Q: The target is a BlaI/MecI/CopY family transcriptional regulator from Bacillota: MEKKEFNDCKNLSECESMIMKTIWDHGEDMSLSDLMEALRTRYGKDYARTTVSTFLLKLYDKGFARTYRKGRNTYICPLKTEEEYRQKLLQEEMDFWYQGRASNLVAALGNGNKISREDIKEIRRILDELDD

The starting design is a 69-residue minibinder: SEEKELEKIIKLMFKYYDLFKENGLLDIIKELYKMLKSLKDDPERFKTMAEMFMNFIEDVIEEFLEKNQ

Structure prediction before any mutation:
Amino acid sequence: MEKKEFNDCKNLSECESMIMKTIWDHGEDMSLSDLMEALRTRYGKDYARTTVSTFLLKLYDKGFARTYRKGRNTYICPLKTEEEYRQKLLQEEMDFWYQGRASNLVAALGNGNKISREDIKEIRRILDELDD
Amino acid sequence: SEEKELEKIIKLMFKYYDLFKENGLLDIIKELYKMLKSLKDDPERFKTMAEMFMNFIEDVIEEFLEKNQ
């Protein structure tokens, strides 16, 4: 019997992204009450509890977060790290716009002056260390 | 079993149908049920989604029935 993969939509919706960023920035499991307050103060989103809970169920289906009860409180646990998600987004952009080649992305960033000279020096240092 | 959990959730959806309708939650409840049903062949993920869905239903009941007291 094969496991059904998560509904791995490549992109989170805007609201789903705000929720996950808030959870990831919290650094530990976050209560639903604290999430609702953070969405209000950070993004000006005054969502009802049921609205946020609906987004969390969709995020679970996408493999990003789960909730659990602890006493009377609901907590959210991320299932993916922010770094994992950023790497996935970058890979998708590379695949779509840059033929899956990091050199093409780096060339595009260099043409737009998005890479500082300090960044270039650090990249060369890292590459030199890997050649050993 | 997953089928028995689906039957339990269906019964709750019917029991509280008017509450869900009055608060504009029918479409989202149906969508969530479809998501849960699609996980029927993945018992671990089904169990977690079903628990989260039951907690959501309990929160709706608590929030809207108790406020109408």
């Amino acid at each position: 019997m094969e496991k059904k993969e998560f509904n791995d939509c490549k992109n989170l919706s805007e609201c789903e992204s705000m929720i996950m960023k808030t959870i990831w920035d919290h650094g530990e499991d976050m209560s639903l009450s604290d999430l609702m307050e953070a969405l209000r103060t950070r993004y000006g989103k005054d969502y009802a509890r049921t609205t946020v809970s609906t987004f969390l169920l969709k995020l679970y289906d996408k493999g990003f977060a789960r909730t659990y009860r602890k006493g009377r409180n609901t907590y959210i646990c991320p299932l993916k790290t922010e770094e994992e998600y950023r790497q996935k987004l970058l890979q998708e952009e590379m695949d779509f716009w840059y033929q899956g080649r990091a050199s093409n992305l780096v060339a595009a960033l260099g043409n737009g002056n998005k890479i500082s000279r300090e960044d270039i020096k650090e990249i060369r240092r890292i590459l030199d260390e890997l050649d050993d | 079993s997953e089928e028995k959990e689906l039957e339990k959730i269906i019964k709750l959806m019917f029991k509280y149908y008017d509450l869900f309708k009055e608060n504009g939650l029918l479409d989202i409840i149906k969508e969530l049920y479809k998501m849960l049903k699609s996980l029927k062949d993945d018992p671990e993920r089904f169990k977690t989604m079903a628990e989260m869905f039951m907690n959501f239903i309990e929160d709706v009941i608590e929030e809207f029935l108790e406020k109408n007291q």

How does it sit?

A: All structures and outcomes here are computed, not measured. From binder helix 2, Ile28, Leu32 and Met35 lie along target Thr54, Leu57, Lys58 and Asp61, while Glu31 pairs with target Lys58. From helix 3, Thr48, Met49, Met52 and Phe56 cover a patch around target Leu57 and Tyr60. At one end, binder Arg45 hydrogen-bonds to target Tyr60 and Asp61; at the other, binder Asp59 forms salt bridges with target Arg49 and Arg69.

Q: Does the first step, Glu51Asp/Glu63Lys, increase binding, decrease it or leave it unchanged?

A: Predicted binding decreases sharply, and no reliable pose emerges. Binder Glu51 has no steady contact, and Glu63 only grazes target Thr50. A lysine might be repelled by nearby target Arg49, but neither substitution is tested alone.

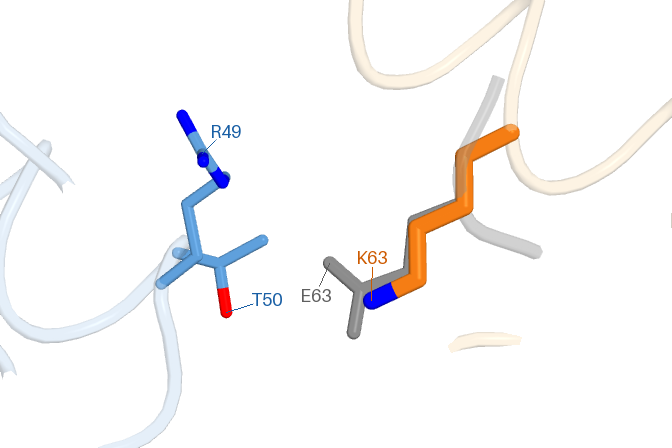
Glu63Lys near target Arg49 and Thr50, with the old side chain gray, the new one orange and target residues blue. Only one of the repeated predictions is pictured each time, with dashes for its possible hydrogen bonds; the text follows the consensus of the predictions, so the two can differ.

Q: What does Glu31Thr/Phe53Tyr/Asp59Trp do to the interaction?

A: It greatly loosens the modelled interaction, leaving the placement uncertain. Binder Phe53 only brushes target Leu57, so losing the acids that pair with target Lys58, Arg49 and Arg69 seems the likelier cause.

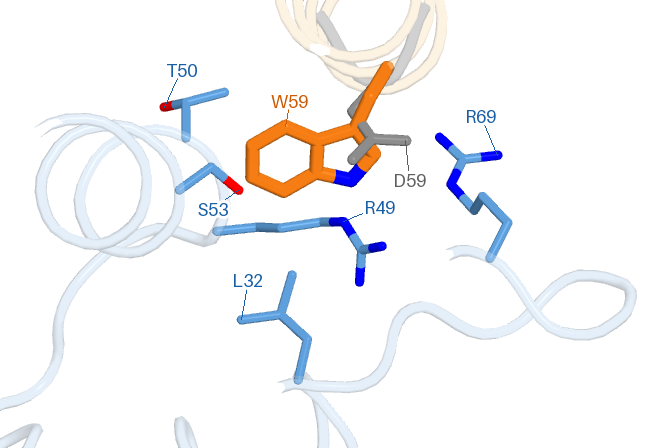
Asp59Trp, laid onto the earlier pose, with target Leu32, Arg49, Thr50, Ser53 and Arg69.

Q: True or false: Met49Phe makes a weaker binder.

A: False, it is predicted to be stronger and becomes the working design. Like methionine, the phenylalanine rests against target Leu57 and Tyr60, but its rigid ring may fill that hydrophobic patch better. Binder Arg45 also trades its backbone hydrogen bond with target Tyr60 for a salt bridge to Asp61.

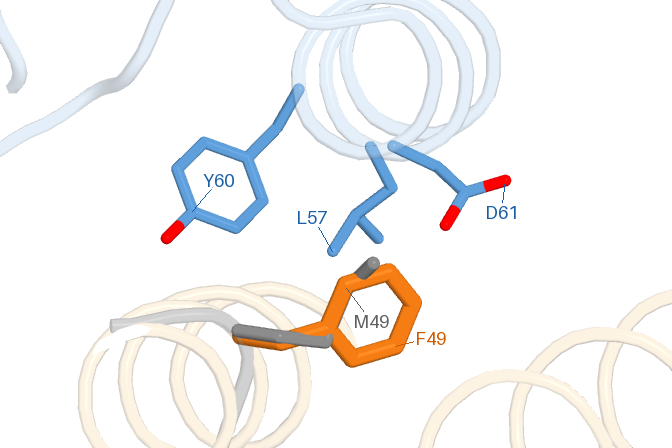
Met49Phe with target Leu57, Tyr60 and Asp61.

Q: With Phe49Ala, is binding predicted to drop?

A: Yes, steeply. Alanine keeps target Tyr60 but no longer reaches Leu57, suggesting that this position needs bulk. Binder Arg45 regains its backbone hydrogen bond, while Met35 loses target Lys58.

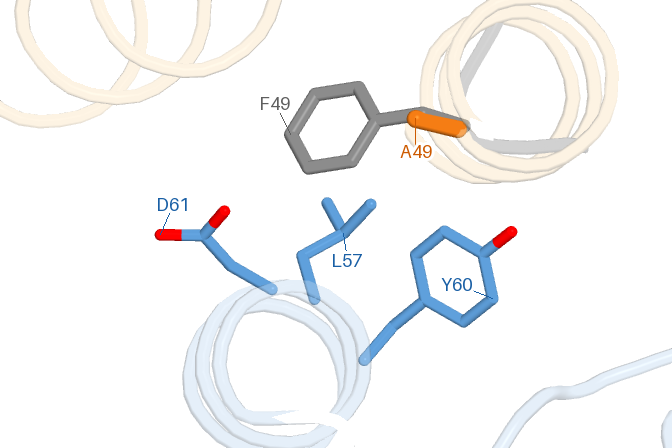
Phe49Ala with target Leu57, Tyr60 and Asp61.

Q: Would Arg45Met/Glu63Val bind less well than the working design?

A: Yes, far less well by prediction, with no dependable pose. Methionine cannot reproduce arginine's salt bridge and hydrogen bond to target Asp61, and valine removes an acid near target Thr50. Either could matter.

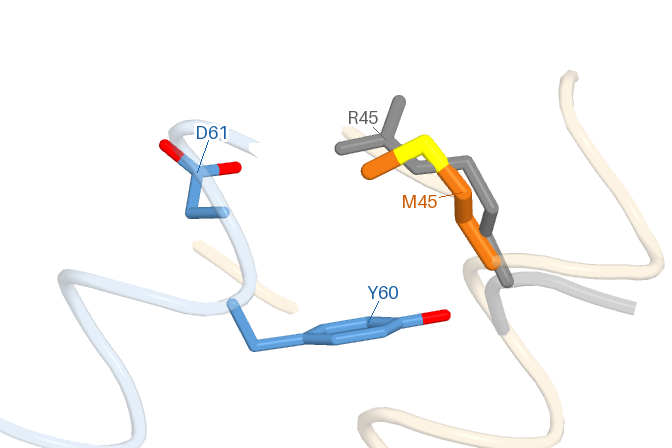
Arg45Met with target Tyr60 and Asp61.

Q: How would you classify the effect of Val60His?

A: As a large decrease in predicted binding. This helix 3 valine just skims target Thr50, and the variant has no convincing placement. Perhaps a larger, polar ring does not fit there.

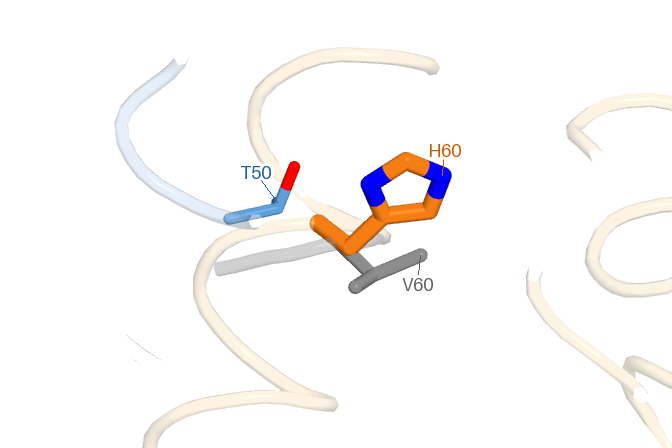
Val60His, laid onto the earlier pose, with target Thr50.

Q: What does Glu2Gln/Leu39Lys do?

A: It tightens the computed interaction, and both substitutions are kept. Binder Leu39, on helix 2, makes no steady contact, whereas lysine lies against target Asp61 and forms a salt bridge. That plausibly explains the gain, since position 2 stays off the interface, though the two are not separated.

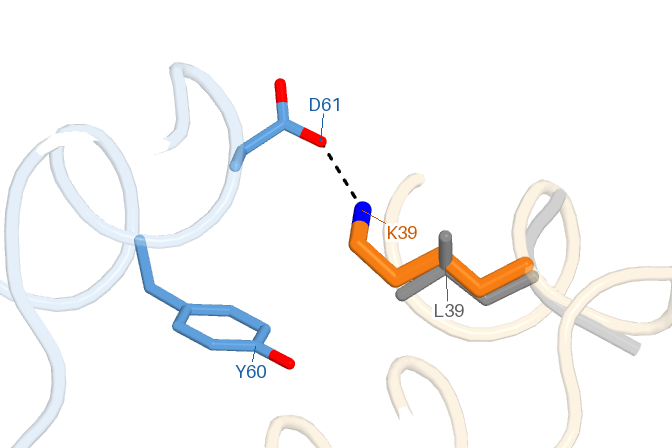
Leu39Lys with target Tyr60 and Asp61.

Q: Is it true that Thr48Tyr/Phe64Tyr weakens binding?

A: True, predicted binding is much weaker. Binder Thr48 touches target Tyr60 and Arg66, but tyrosine keeps only the former, perhaps being too large to sit against both. Binder position 64 grazes target Thr50 either way, yet could share the blame.

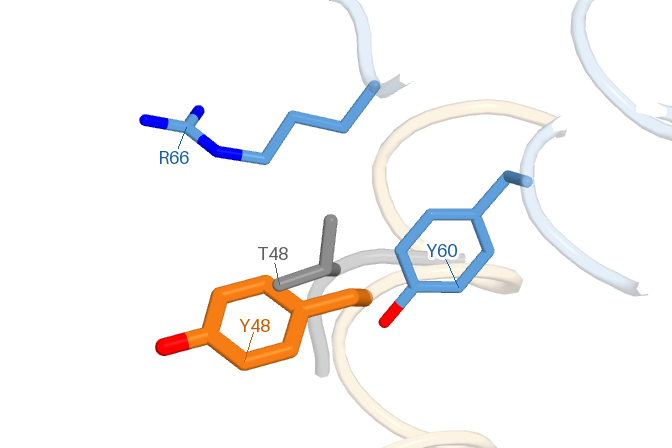
Thr48Tyr with target Tyr60 and Arg66.

Q: Suppose Phe14Glu/Ile28Thr/Phe56Tyr is introduced. Is binding predicted to drop?

A: No, it is predicted to rise, and all three carry forward. Binder Tyr56 covers target Thr50, Ser53 and Leu57 as phenylalanine does, Thr28 eases away from target Thr54, and position 14 on helix 1 makes no steady contact. Binder Met35 loses target Lys58, and Asn55 its backbone hydrogen bond with target Arg69. A hydroxyl may suit the partly polar patch, but the contacts do not explain the gain.

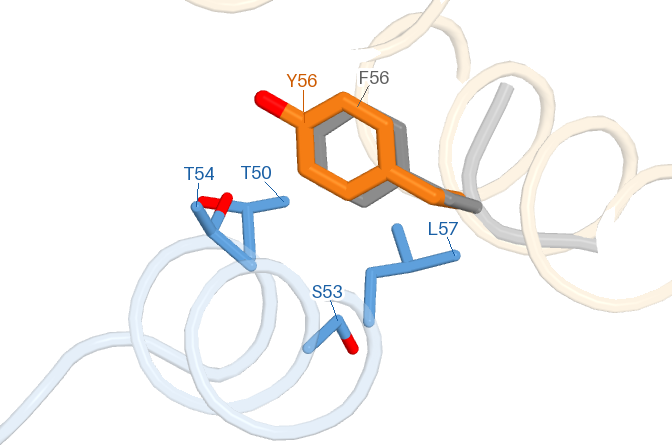
Phe56Tyr with target Thr50, Ser53, Thr54 and Leu57.

Q: Would Glu63Asp bind less well?

A: No, it is expected to bind about as well, and is not adopted. The shorter acid exchanges packing against target Thr50 for a salt bridge with Arg49. Binder Glu62 also pairs with that arginine, and Phe64 settles onto target Thr50, with no evident net benefit.

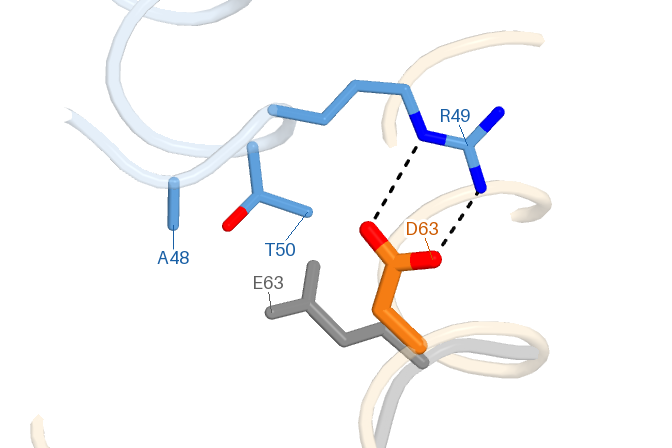
Glu63Asp with target Ala48, Arg49 and Thr50.

Q: Is binding higher, lower or unchanged with Glu31Ser/Phe53Trp/Glu63Arg?

A: Far lower in the prediction, and the pose is unresolved. Serine removes the charge that pairs with target Lys58, tryptophan adds bulk near target Leu57, and arginine brings positive charge near target Arg49. Any could contribute.

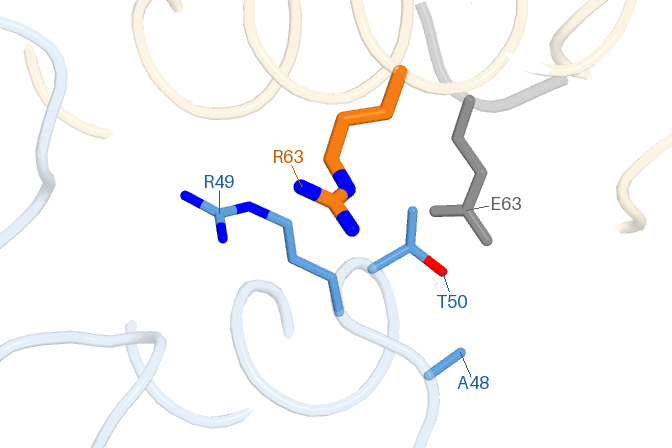
Glu63Arg with target Ala48, Arg49 and Thr50.

Q: How does Tyr56Lys/Val60Ala affect the interaction?

A: It is predicted to loosen severely, with no trustworthy pose. Lysine replaces the ring spanning target Thr50, Ser53 and Leu57 with a flexible, charged chain, while alanine trims a side chain resting on target Thr50. This step alone cannot separate them.

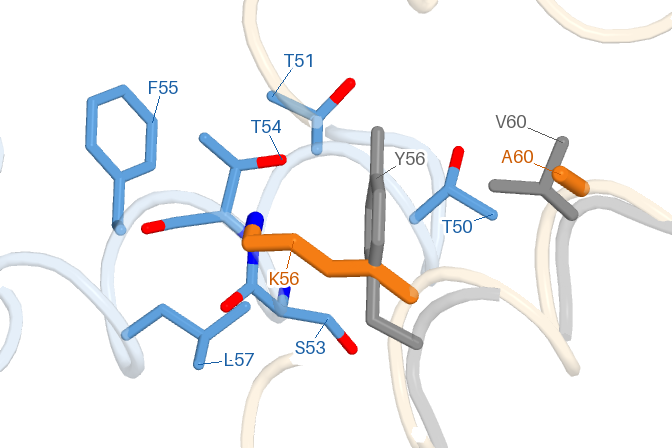
Tyr56Lys/Val60Ala, laid onto the earlier pose, with target residues including Thr50, Ser53 and Leu57.

Q: True or false: Glu31Gln/Glu44Gln/Asp59Ser gives a weaker binder.

A: True, much weaker as modelled. Binder Gln31 barely reaches target Lys58, and Ser59 loses the salt bridges to target Arg49 and Arg69. Position 44 brushes target Tyr60 before and after. Polarity without charge seems insufficient at one or both of the bridging positions.

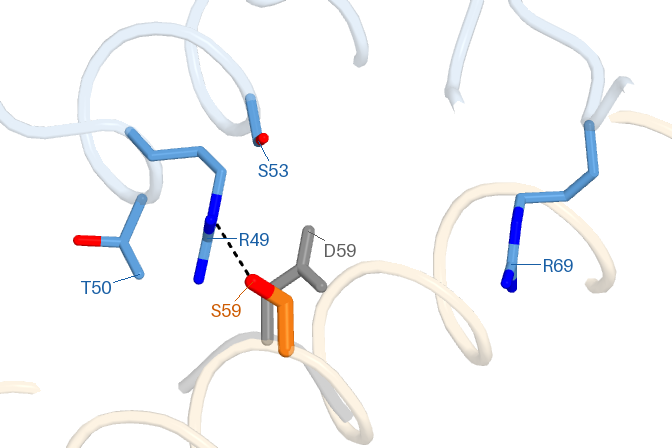
Asp59Ser with target Arg49, Thr50, Ser53 and Arg69.

Q: Is a drop predicted for Leu12Val?

A: No, binding is predicted to stay level, so leucine remains. Neither side chain at this helix 1 position steadily touches the target.

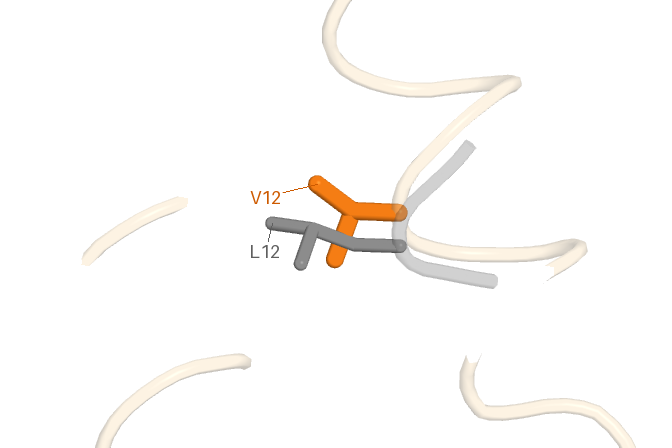
Leu12Val, with no target residue near enough to draw.

Q: Would Arg45Ala/Phe49Ile bind less well than the working design?

A: Yes, the predicted loss is large. Alanine gives up hydrogen bonds to the backbone of target Tyr60 and Asp61, and isoleucine misses target Leu57, as Ala49 does. Binder Lys39, Thr48 and Tyr56 also lose some packing. New contacts from binder Met35 to target Lys58 and binder Thr48 to target Tyr60 apparently cannot compensate.

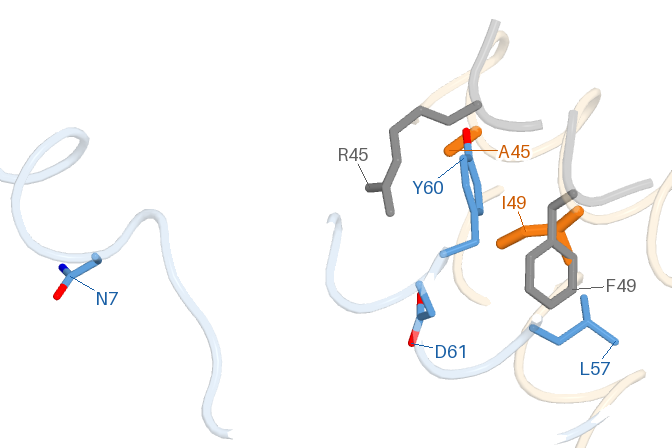
Arg45Ala/Phe49Ile with target Asn7, Leu57, Tyr60 and Asp61.

Q: Does Ser38Met raise binding, lower it or neither?

A: Predicted binding is essentially unchanged, and serine stays. Neither residue at this helix 2 position holds a target contact. Elsewhere, binder Met35 picks up target Lys58 while Tyr56 lets go of target Ser53.

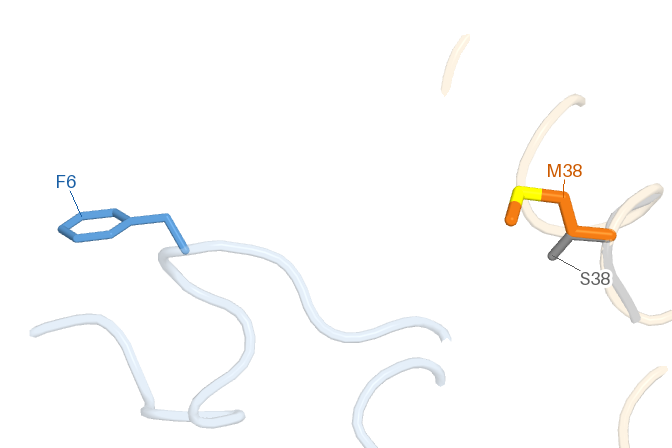
Ser38Met with target Phe6.

Q: What does Lys8Arg/Lys34Gln/Val60Ala do to the interaction?

A: Nothing notable; the modelled interaction holds, and the working design stays as it is. Binder positions 8 and 34 remain off the interface, and Ala60 only skims target Thr50. Binder Thr28 and Met35 gain packing, while Arg45 loses its hydrogen bond to target Asp61. Tolerance of alanine here points to Tyr56Lys as the main problem in the earlier pair.

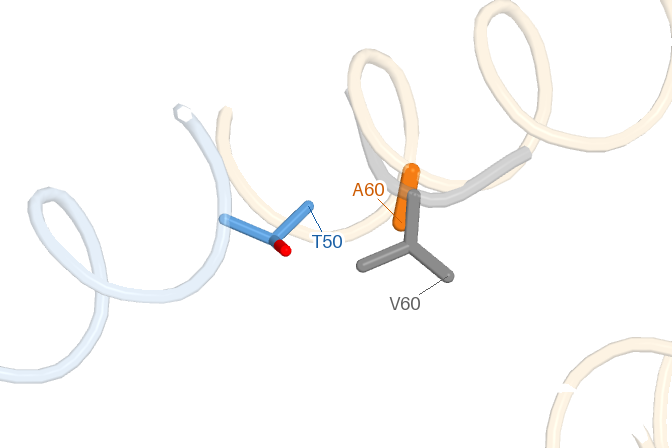
Val60Ala with target Thr50.

Q: Which design is best overall?

A: The one carrying Glu2Gln/Phe14Glu/Ile28Thr/Leu39Lys/Met49Phe/Phe56Tyr, predicted to bind far better than the start, with a confidently modelled interface: SQEKELEKIIKLMEKYYDLFKENGLLDTIKELYKMLKSKKDDPERFKTFAEMFMNYIEDVIEEFLEKNQ

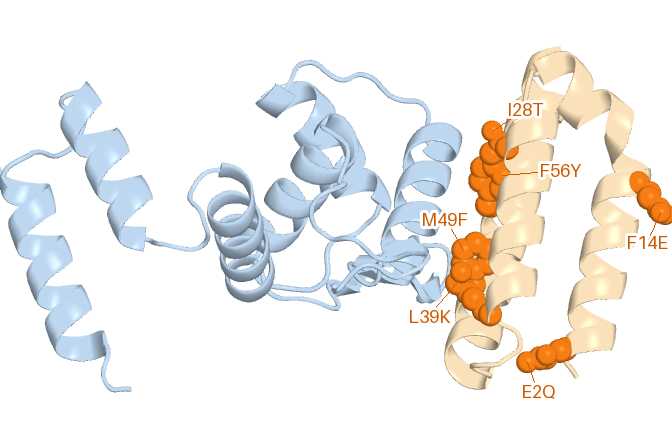
The final complex, with the target pale blue, the binder pale orange and side chains that differ from the start as orange spheres.

Q: What does this target want from a binder?

A: The predictions favor a hydrophobic center flanked by complementary charges. Binder Leu32, Phe49, Met52 and Tyr56 cover target Leu57, with Phe49 and Met52 also meeting target Tyr60. Aromatic rings suit positions 49 and 56, although only the gain from Phe49 is isolated. Around that center, the predictions favor acids at binder 31 and 59, facing target Lys58, Arg49 and Arg69, and basic side chains at binder 39 and 45, near target Asp61.

They disfavor shrinking position 49 or placing histidine at 60. Less certainly, because the substitutions come in combinations, they also disfavor neutralizing the bridging acids, removing Arg45, or putting tyrosine at 48 or positive charge at 56 or 63.